A tyrosine on one helix of the target, an isochorismatase from Bacillota, lay against two helices of a 74-residue minibinder. Nearby, the binder's tail ran past a tryptophan and reached in among the target's loops. All structures and binding effects described here were predicted by computation, and none was measured in a laboratory.

Target sequence: MGKALLIIDMQVMPFVWKNYGGKPLYQEEKLLENTKCLINKARKRNSPVFYIMYTEPEGSPRSENQPLWQVHEQIAPAAHDHVIIKHYADSFLESELNTQLQDYGIDTLVMCGIQTDYCVDTTVKSGYSRGYKVELVKDCHSTYDSDGLTAVQIINHHNSILAQFAAIVHSSEVQF

Starting binder: NLTPSQKEIFEFYEELLPELAERADEKGASEEQKKEMKSDFKLVVDSALKSGDVKKGKKILKNTVKLGDQEPRQ

The predicted pose of the binder on its target:
């Protein structure tokens, strides 16, 4: 039984939304730097890396294979990494994720990605409910300010409440 | 040398340029943000031209101009 790294929704669009009048992703450079370190750790130990790709229907700039749908270039998949297409916040819902994790004999999921309060939150809880051991990497997920809450408040709150479903770990302490 | 389909997509892109500029100004985008947006939009335009699918290409271009209208919810 083994560990996999799940990289949730770290695609181009969340990083460029600020350029279209949206909000900046909180600490996007630090997020990418920390996530790159996680990926290197997983690859060094030959632990599988799964890129979870939020995908909208044809006609969206976030549809499959569109430029804004691609994984951010600083953390691009290697040829042997896995890509999982999803259409919902829950990375397991109507996707190949569970089947592929079972094929690799995975029982522990190291999770990072975007957004703290949507796909990350949902996927942590879904993985827990499916019987996986979940490690949420507290410094490898992020989000935007929302009504009444800053991104920092949202991130800190979720690192607290998600401790009921996952071990909350710092990226420097993750081992594969 | 654009094909007829590529020419139609390109002309639609040109029709969207004023709206793109107006939306950036209305949202208070910095000059750096406008430059990055133009670079990102060019990638989307080039992808649409490569596909040659007029209906799909126009829809993607139109929706890209409107990206700032709603939170990504990823």
């Amino acid at each position: 039984m083994g560990k996999a790294l799940l990289i949730i929704d770290m695609q181009v669009m969340p990083f460029v939304w600020k350029n279209y009048g949206g909000k900046p992703l909180y600490q996007e450079e630090k997020l990418l730097e920390n996530t790159k370190c996680l990926i290197n750790k997983a690859r060094k130990r030959n632990s599988p890396v799964f890129y979870i790709m939020y995908t909208e229907p044809e006609g969206s700039p976030r549809s499959e294979n569109q430029p804004l749908w691609q994984v951010h270039e600083q953390i691009a998949p290697a040829a042997h990494d896995h890509v999982i297409i999803k259409h919902y916040a829950d990375s397991f819902l109507e996707s190949e994720l569970n089947t592929q994790l079972q094929d690799y004999g995975i029982d522990t999921l190291v999770m990072c990605g975007i957004q703290t309060d949507y796909c990350v939150d949902t996927t942590v809880k879904s993985g827990y409910s499916r019987g996986y051991k979940v490690e949420l990497v507290k410094d490898c997920h992020s989000t935007y300010d929302s009504d009444g809450l800053t991104a920092v408040q949202i991130i800190n709150h979720h690192n607290s409440i998600l401790a009921q479903f996952a071990a909350i770990v710092h990226s420097s302490e993750v081992q594969f | 040398n654009l094909t007829p389909s590529q020419k139609e997509i390109f002309e639609f892109y040109e029709e969207l340029l004023p709206e793109l500029a107006e939306r950036a100004d209305e949202k208070g985008a910095s000059e750096e943000q406008k430059k990055e947006m133009k670079s990102d939009f060019k990638l989307v335009v080039d992808s649409a031209l490569k596909s040659g699918d007029v209906k799909k290409g126009k829809k993607i271009l139109k929706n890209t101009v409107k990206l700032g209208d709603q939170e990504p919810r990823q």

That tyrosine was the target's Y20, and the tryptophan its W17. Each step made one or more substitutions in the baseline, meaning the best binder so far.

The first step, F41I in the binder's second helix, left predicted binding about the same. Phenylalanine had only grazed the target's Y20, and isoleucine did likewise, which suggests that the ring contributed little there. The baseline kept F41.

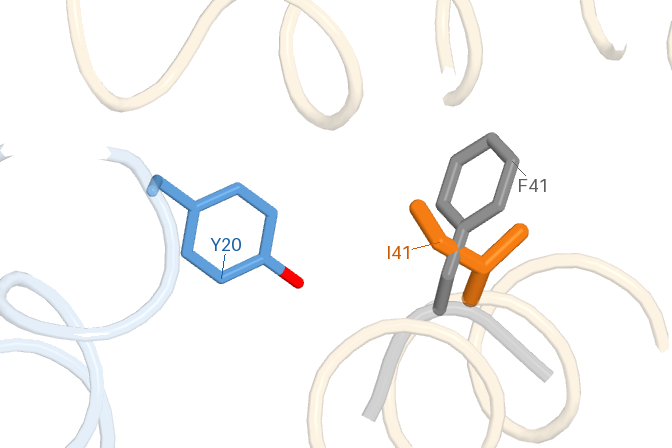
F41I beside the target's Y20, with the old side chain in gray, the new one in orange and the target residue in blue. Here and below, any dashes link polar atoms that lie close in one sampled model; a bond that most other predictions lack is treated as absent in the text.

With F41W at the same position, the modelled interaction got weaker. The larger ring did settle against the target's Y20, but the binder's I60 lost its contact with target Q66, even as new hydrogen bonds appeared elsewhere. Making room for tryptophan may have disturbed the fit of the helices, and it was dropped.

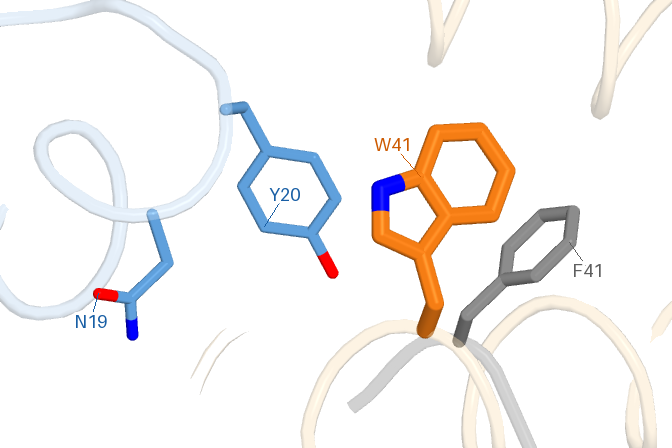
F41W with the target's N19 and Y20.

N63T, in the third helix, was expected to give a weaker binder. Asparagine had made a hydrogen bond to the backbone of the target's G59, whereas threonine leaned on target P61. The shorter, branched side chain probably could not reach the same backbone partner, and N63 stayed.

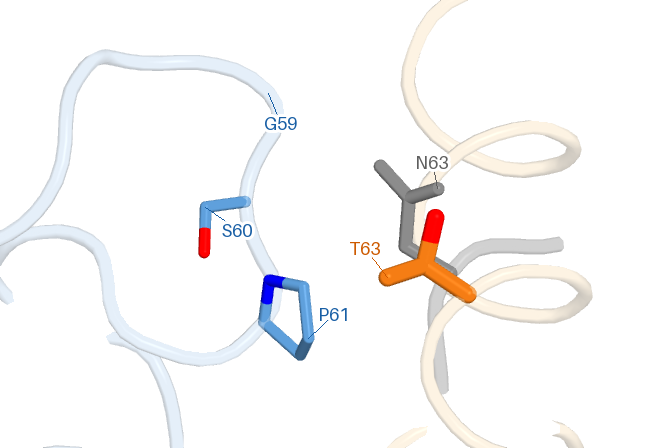
N63T alongside the target's G59, S60 and P61.

Next came D40E and S47N in the second helix with I60T in the third, a combination predicted to boost binding. D40 had rested against the target's V16. The longer glutamate kept that contact, extended to target Y20 and L68, and hydrogen-bonded to the tyrosine. N47 preserved serine's contact with target P67 and added a hydrogen bond to Q66 beside it. T60, however, largely gave up isoleucine's packing against the target's G59, P61 and Q66.

Longer polar side chains reaching new partners could explain the gain, but no single substitution can take the credit. All three entered the baseline.

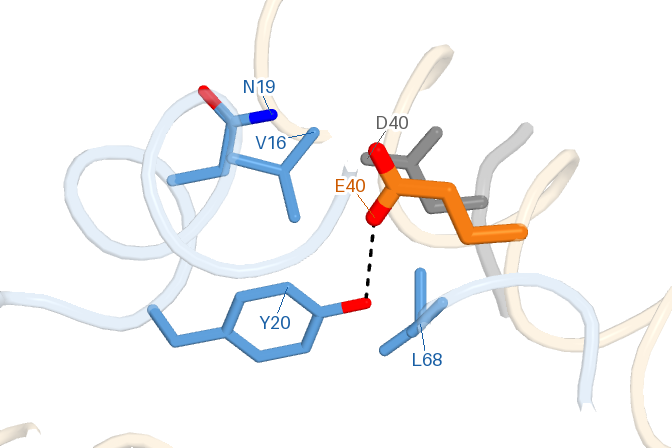
D40E among the target's V16, N19, Y20 and L68.

In the tail, R73M made no appreciable difference by the score. Arginine had hydrogen-bonded to the target's Y54 in this baseline, while methionine only brushed target R62 and Q115. That bond apparently counted for little, though R73 was retained.

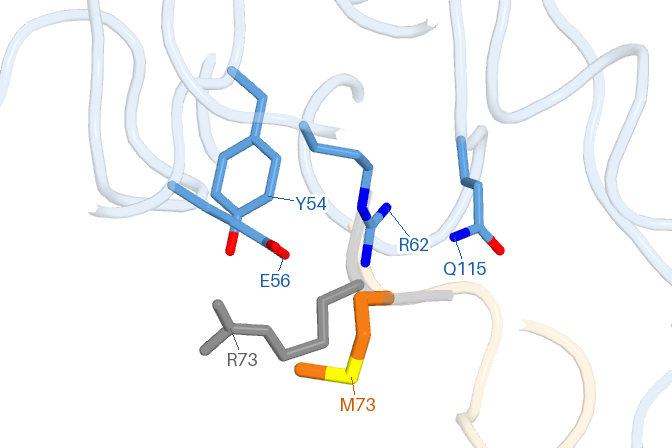
R73M with the target's Y54, E56, R62 and Q115.

The modelled interaction got stronger with A29V, in the loop between the first two helices. Alanine had scarcely reached the target's N19, but valine sat against it, and the binder's T64 regained a contact with target Y20. Valine's extra methyl groups plausibly filled a small gap at the edge of the interface. V29 was carried forward.

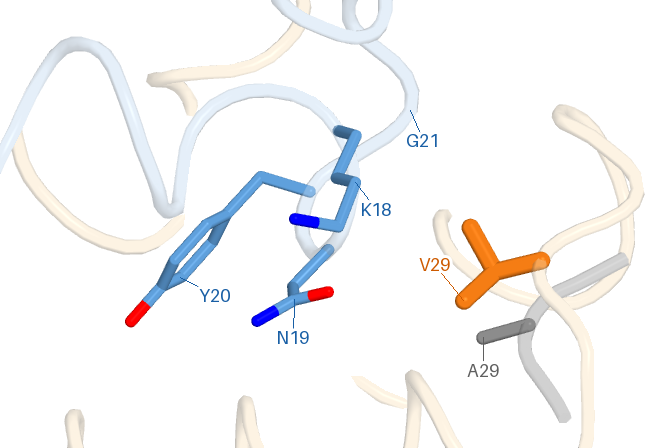
A29V next to the target's K18, N19, Y20 and G21.

N47L, back in the second helix, came out level with the baseline by the score. Asparagine's hydrogen bond to target Q66 and its contact with P67 gave way to leucine packing against Q66, while the binder's V44 picked up target P67. New packing may have offset the lost polar bond. N47 remained.

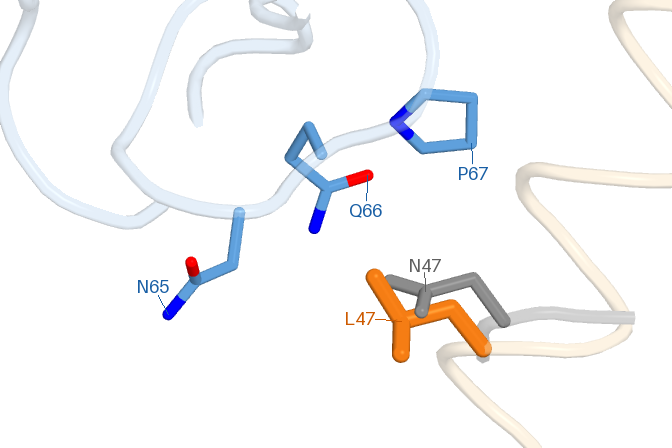
N47L near the target's N65, Q66 and P67.

When N47L was combined with T60V in the third helix and E71R in the tail, the design was expected to be a far weaker binder. In the baseline, N47 had bonded to target Q66, T60 had skimmed the target loop around P61, and E71 had lightly touched target W17 and R62. The variant could not be placed reliably on the target, so there were no new contacts to explain the drop. Since N47L alone had been neutral, the cause presumably involved the other substitutions or their combination. None was kept.

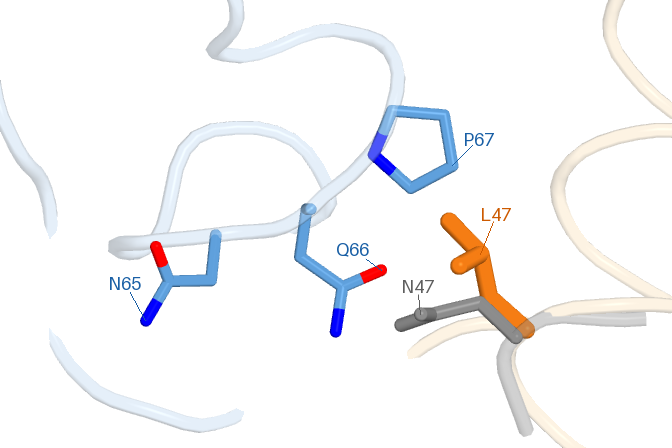
N47L with the target's N65, Q66 and P67, shown with the variant laid onto the earlier design's pose.

Q74S, at the binder's last residue, left the modelled interaction essentially unchanged. In this comparison glutamine lay against the target's Y54. Serine instead touched target D9 and I114, hydrogen-bonded to R62, and paired its backbone with those of Q115 and C119. Meanwhile the binder's L67 lost its backbone hydrogen bond to target W17. The richer set of contacts at the tip brought no net benefit, and Q74 stayed.

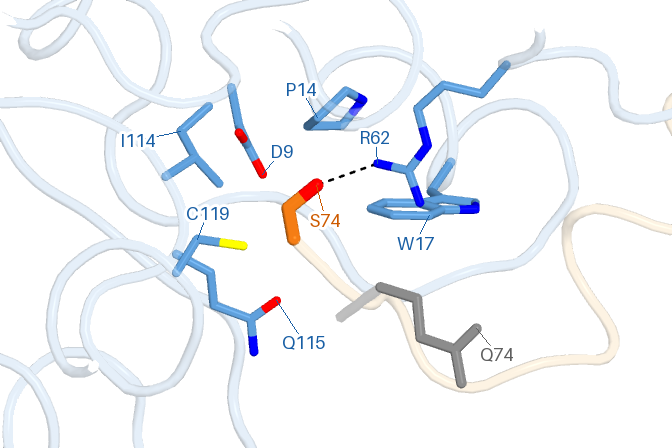
Q74S among the target's D9, R62, I114, Q115 and C119, with the old binder laid onto the new pose.

G68V, in the third helix, was predicted to diminish binding. Glycine had sat just within reach of the target's W17, Y20, G21 and G22, and valine kept only a glancing contact with Y20. The binder also lost the contacts of V29 with target N19 and T64 with target Y20, along with L67's bond to target W17. A branched side chain probably held the helix away where glycine had allowed a close approach, so G68 was retained.

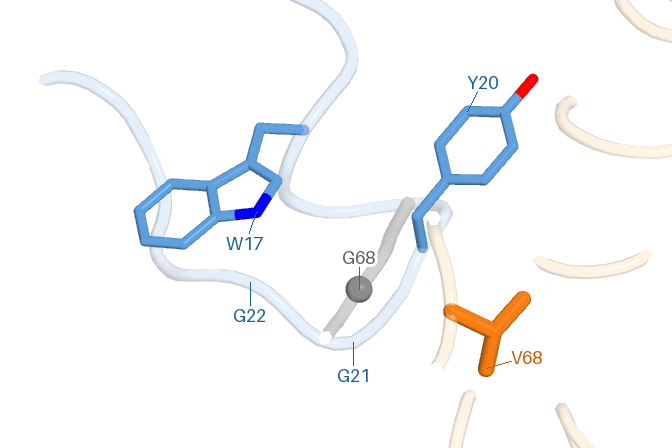
G68V facing the target's W17, Y20, G21 and G22.

M37A, in the second helix, proved superior by the score. Alanine still touched the target's N19 and Y20, as methionine had. Around it, the binder's L20 and E40 gained packing against target Y20, and E40 also against target L68. Removing a long, flexible side chain may have let these neighbours close around the tyrosine. A37 joined the baseline.

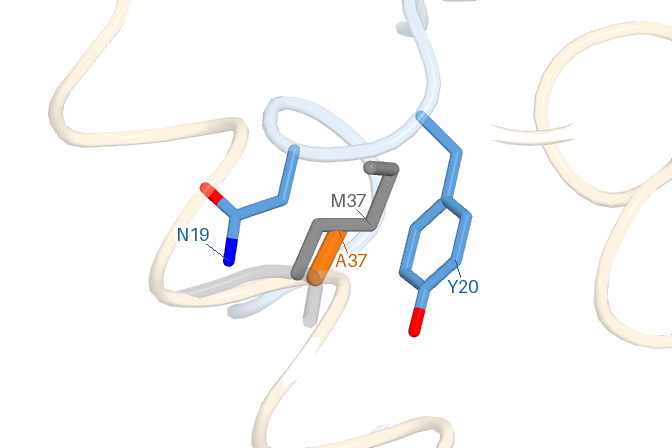
M37A beside the target's N19 and Y20.

Trimming the tail's tip with Q74A had little effect on predicted binding. Glutamine now lay against the target's D9, P14 and Y54, with backbone hydrogen bonds to Q115 and C119. Alanine touched target I114 instead and kept the bonding to Q115, which suggests that the backbone mattered more here than the side chain. The baseline was unchanged.

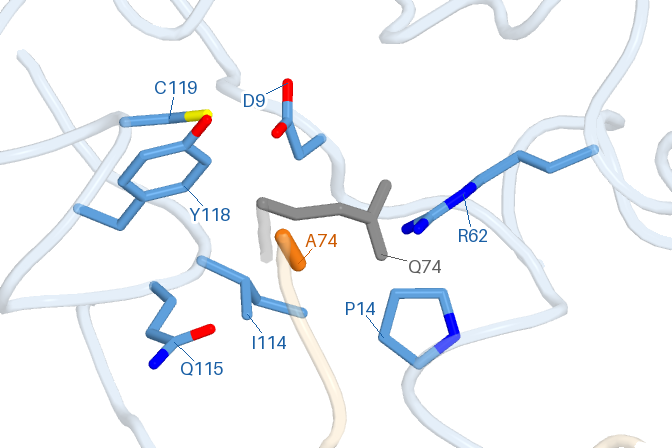
Q74A among the target's D9, P14, I114, Q115 and C119.

With T60N and T64S in the third helix and Q74I in the tail, the modelled interaction got much weaker. N60 engaged more than threonine had, touching target G59 and hydrogen-bonding to Q66. But S64 lost threonine's packing against target Y20, and I74 kept target P14 and Y54 while losing D9 and the backbone bond to C119. The binder's V29 and E36 also let go of target N19. A looser hold around N19 and Y20 is a plausible cause, though the substitutions could not be judged separately. All were discarded.

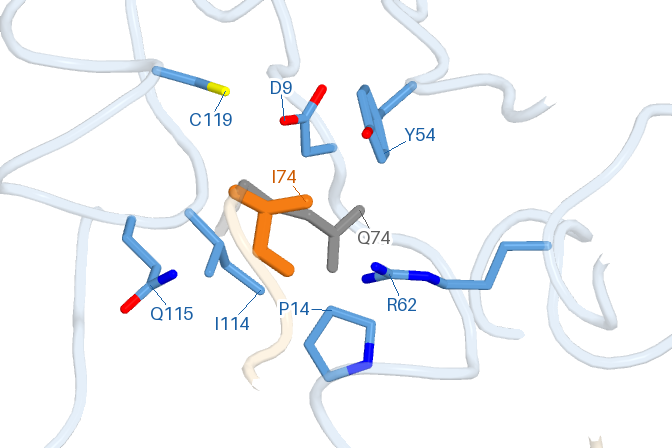
Q74I with the target's D9, P14, Y54, Q115 and C119.

K56Y in the third helix, together with P72D and Q74M in the tail, roughly tied with the baseline by the score. Tyrosine stayed against the target's E58 but lacked lysine's salt bridge to it. D72 kept proline's contacts with target M13, W17 and Y144, and formed a salt bridge to R62 and hydrogen bonds to Y144 and Q115. M74 held on to target Y54 while exchanging D9 and P14 for Y88, A89 and C119. Gains and losses may have cancelled, and the set was not adopted.

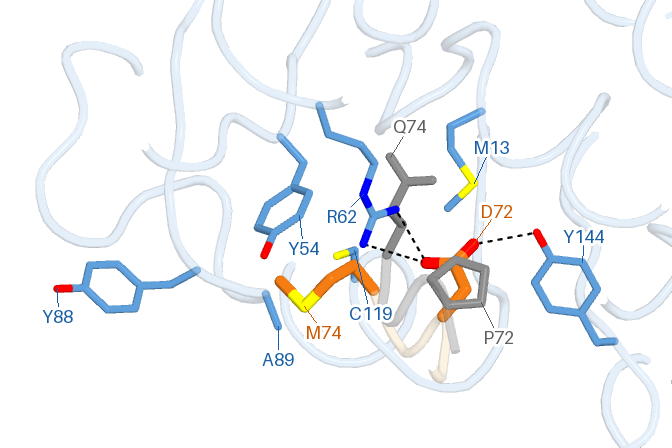
Q74M and P72D with the target's M13, Y54, R62, Y88, A89, C119 and Y144.

L2M, near the binder's N terminus, was predicted to neither boost nor diminish binding. Neither side chain made a lasting contact with the target, so a neutral result was unsurprising. L2 stayed.

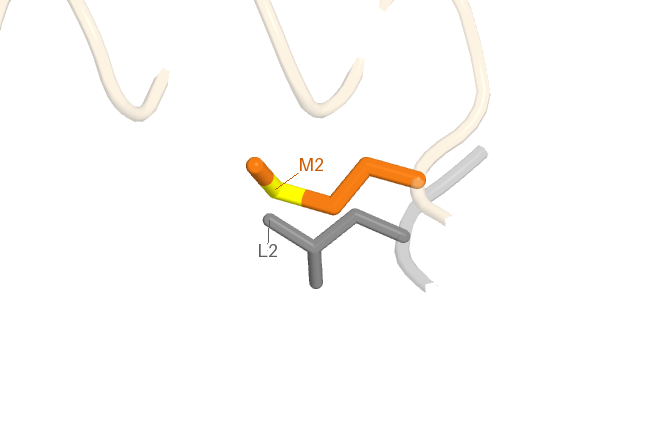
L2M, with no target residue close enough to be drawn.

On its own, E71R in the tail gave a binder expected to be about as strong as the baseline. Arginine lay against the target's W17, as glutamate had, and added a salt bridge to target D117 and hydrogen bonds to Q115, T143 and S146. These contacts did not explain the flat result, although immobilizing a long charged side chain and stripping its water can cost as much as new bonds return. E71R was not kept, but its tolerance here suggested that it had not caused the large drop with N47L and T60V unaided.

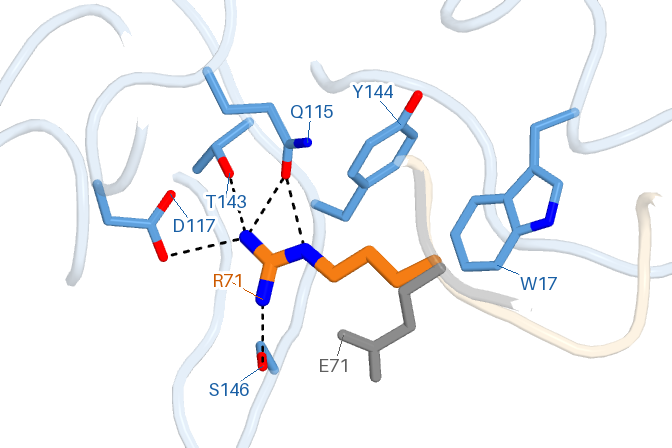
E71R among the target's W17, Q115, D117, T143, Y144 and S146.

Q74M alone left the modelled interaction about where it was. Methionine reproduced glutamine's contacts with the target's D9, P14 and Y54 and its backbone bonds to Q115 and C119. The side-chain amide thus appeared dispensable, but replacing it offered no advantage, and Q74 remained.

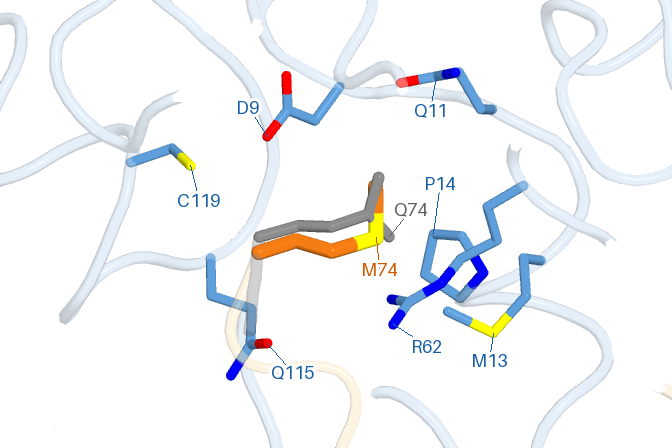
Q74M with the target's D9, Q11, P14, R62, Q115 and C119.

The best design overall was the baseline established by M37A. It carried A29V, M37A, D40E, S47N and I60T, and was expected to be a far stronger binder than the starting design, with a confidently predicted interface.

Final binder: NLTPSQKEIFEFYEELLPELAERADEKGVSEEQKKEAKSEFKLVVDNALKSGDVKKGKKTLKNTVKLGDQEPRQ

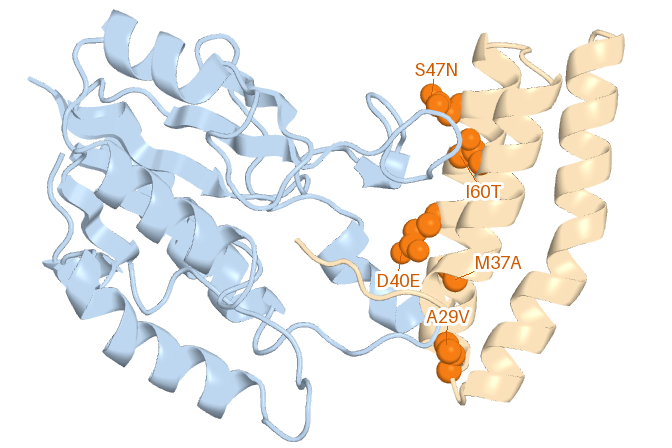
The whole final complex, with the target in pale blue, the binder in pale orange and the side chains that differ from the start as orange spheres.

Against this target, the predictions favored a close fit around its N19 and Y20. On the binder, that meant valine at 29, a small alanine at 37 and glycine at 68, with L20, T64 and L67 surrounding the tyrosine and E36 bonding to N19. They also favored glutamate at 40, asparagine at 47 and threonine at 60 as a group, although leucine served about as well at 47. Asparagine at 63, able to bond to the backbone of target G59, was preferred to threonine.

In the binder's tail, P72 lay against the target's M13, W17 and Y144, and the backbone of residue 74 bonded to target Q115 and usually C119. Glutamine, serine, alanine and methionine all suited that last position, and extra polar contacts in the tail brought no predicted gain. The models argued against tryptophan at 41 and valine at 68, both added bulk near the target's Y20, and most strongly against two combinations: N47L with T60V and E71R, and T60N with T64S and Q74I.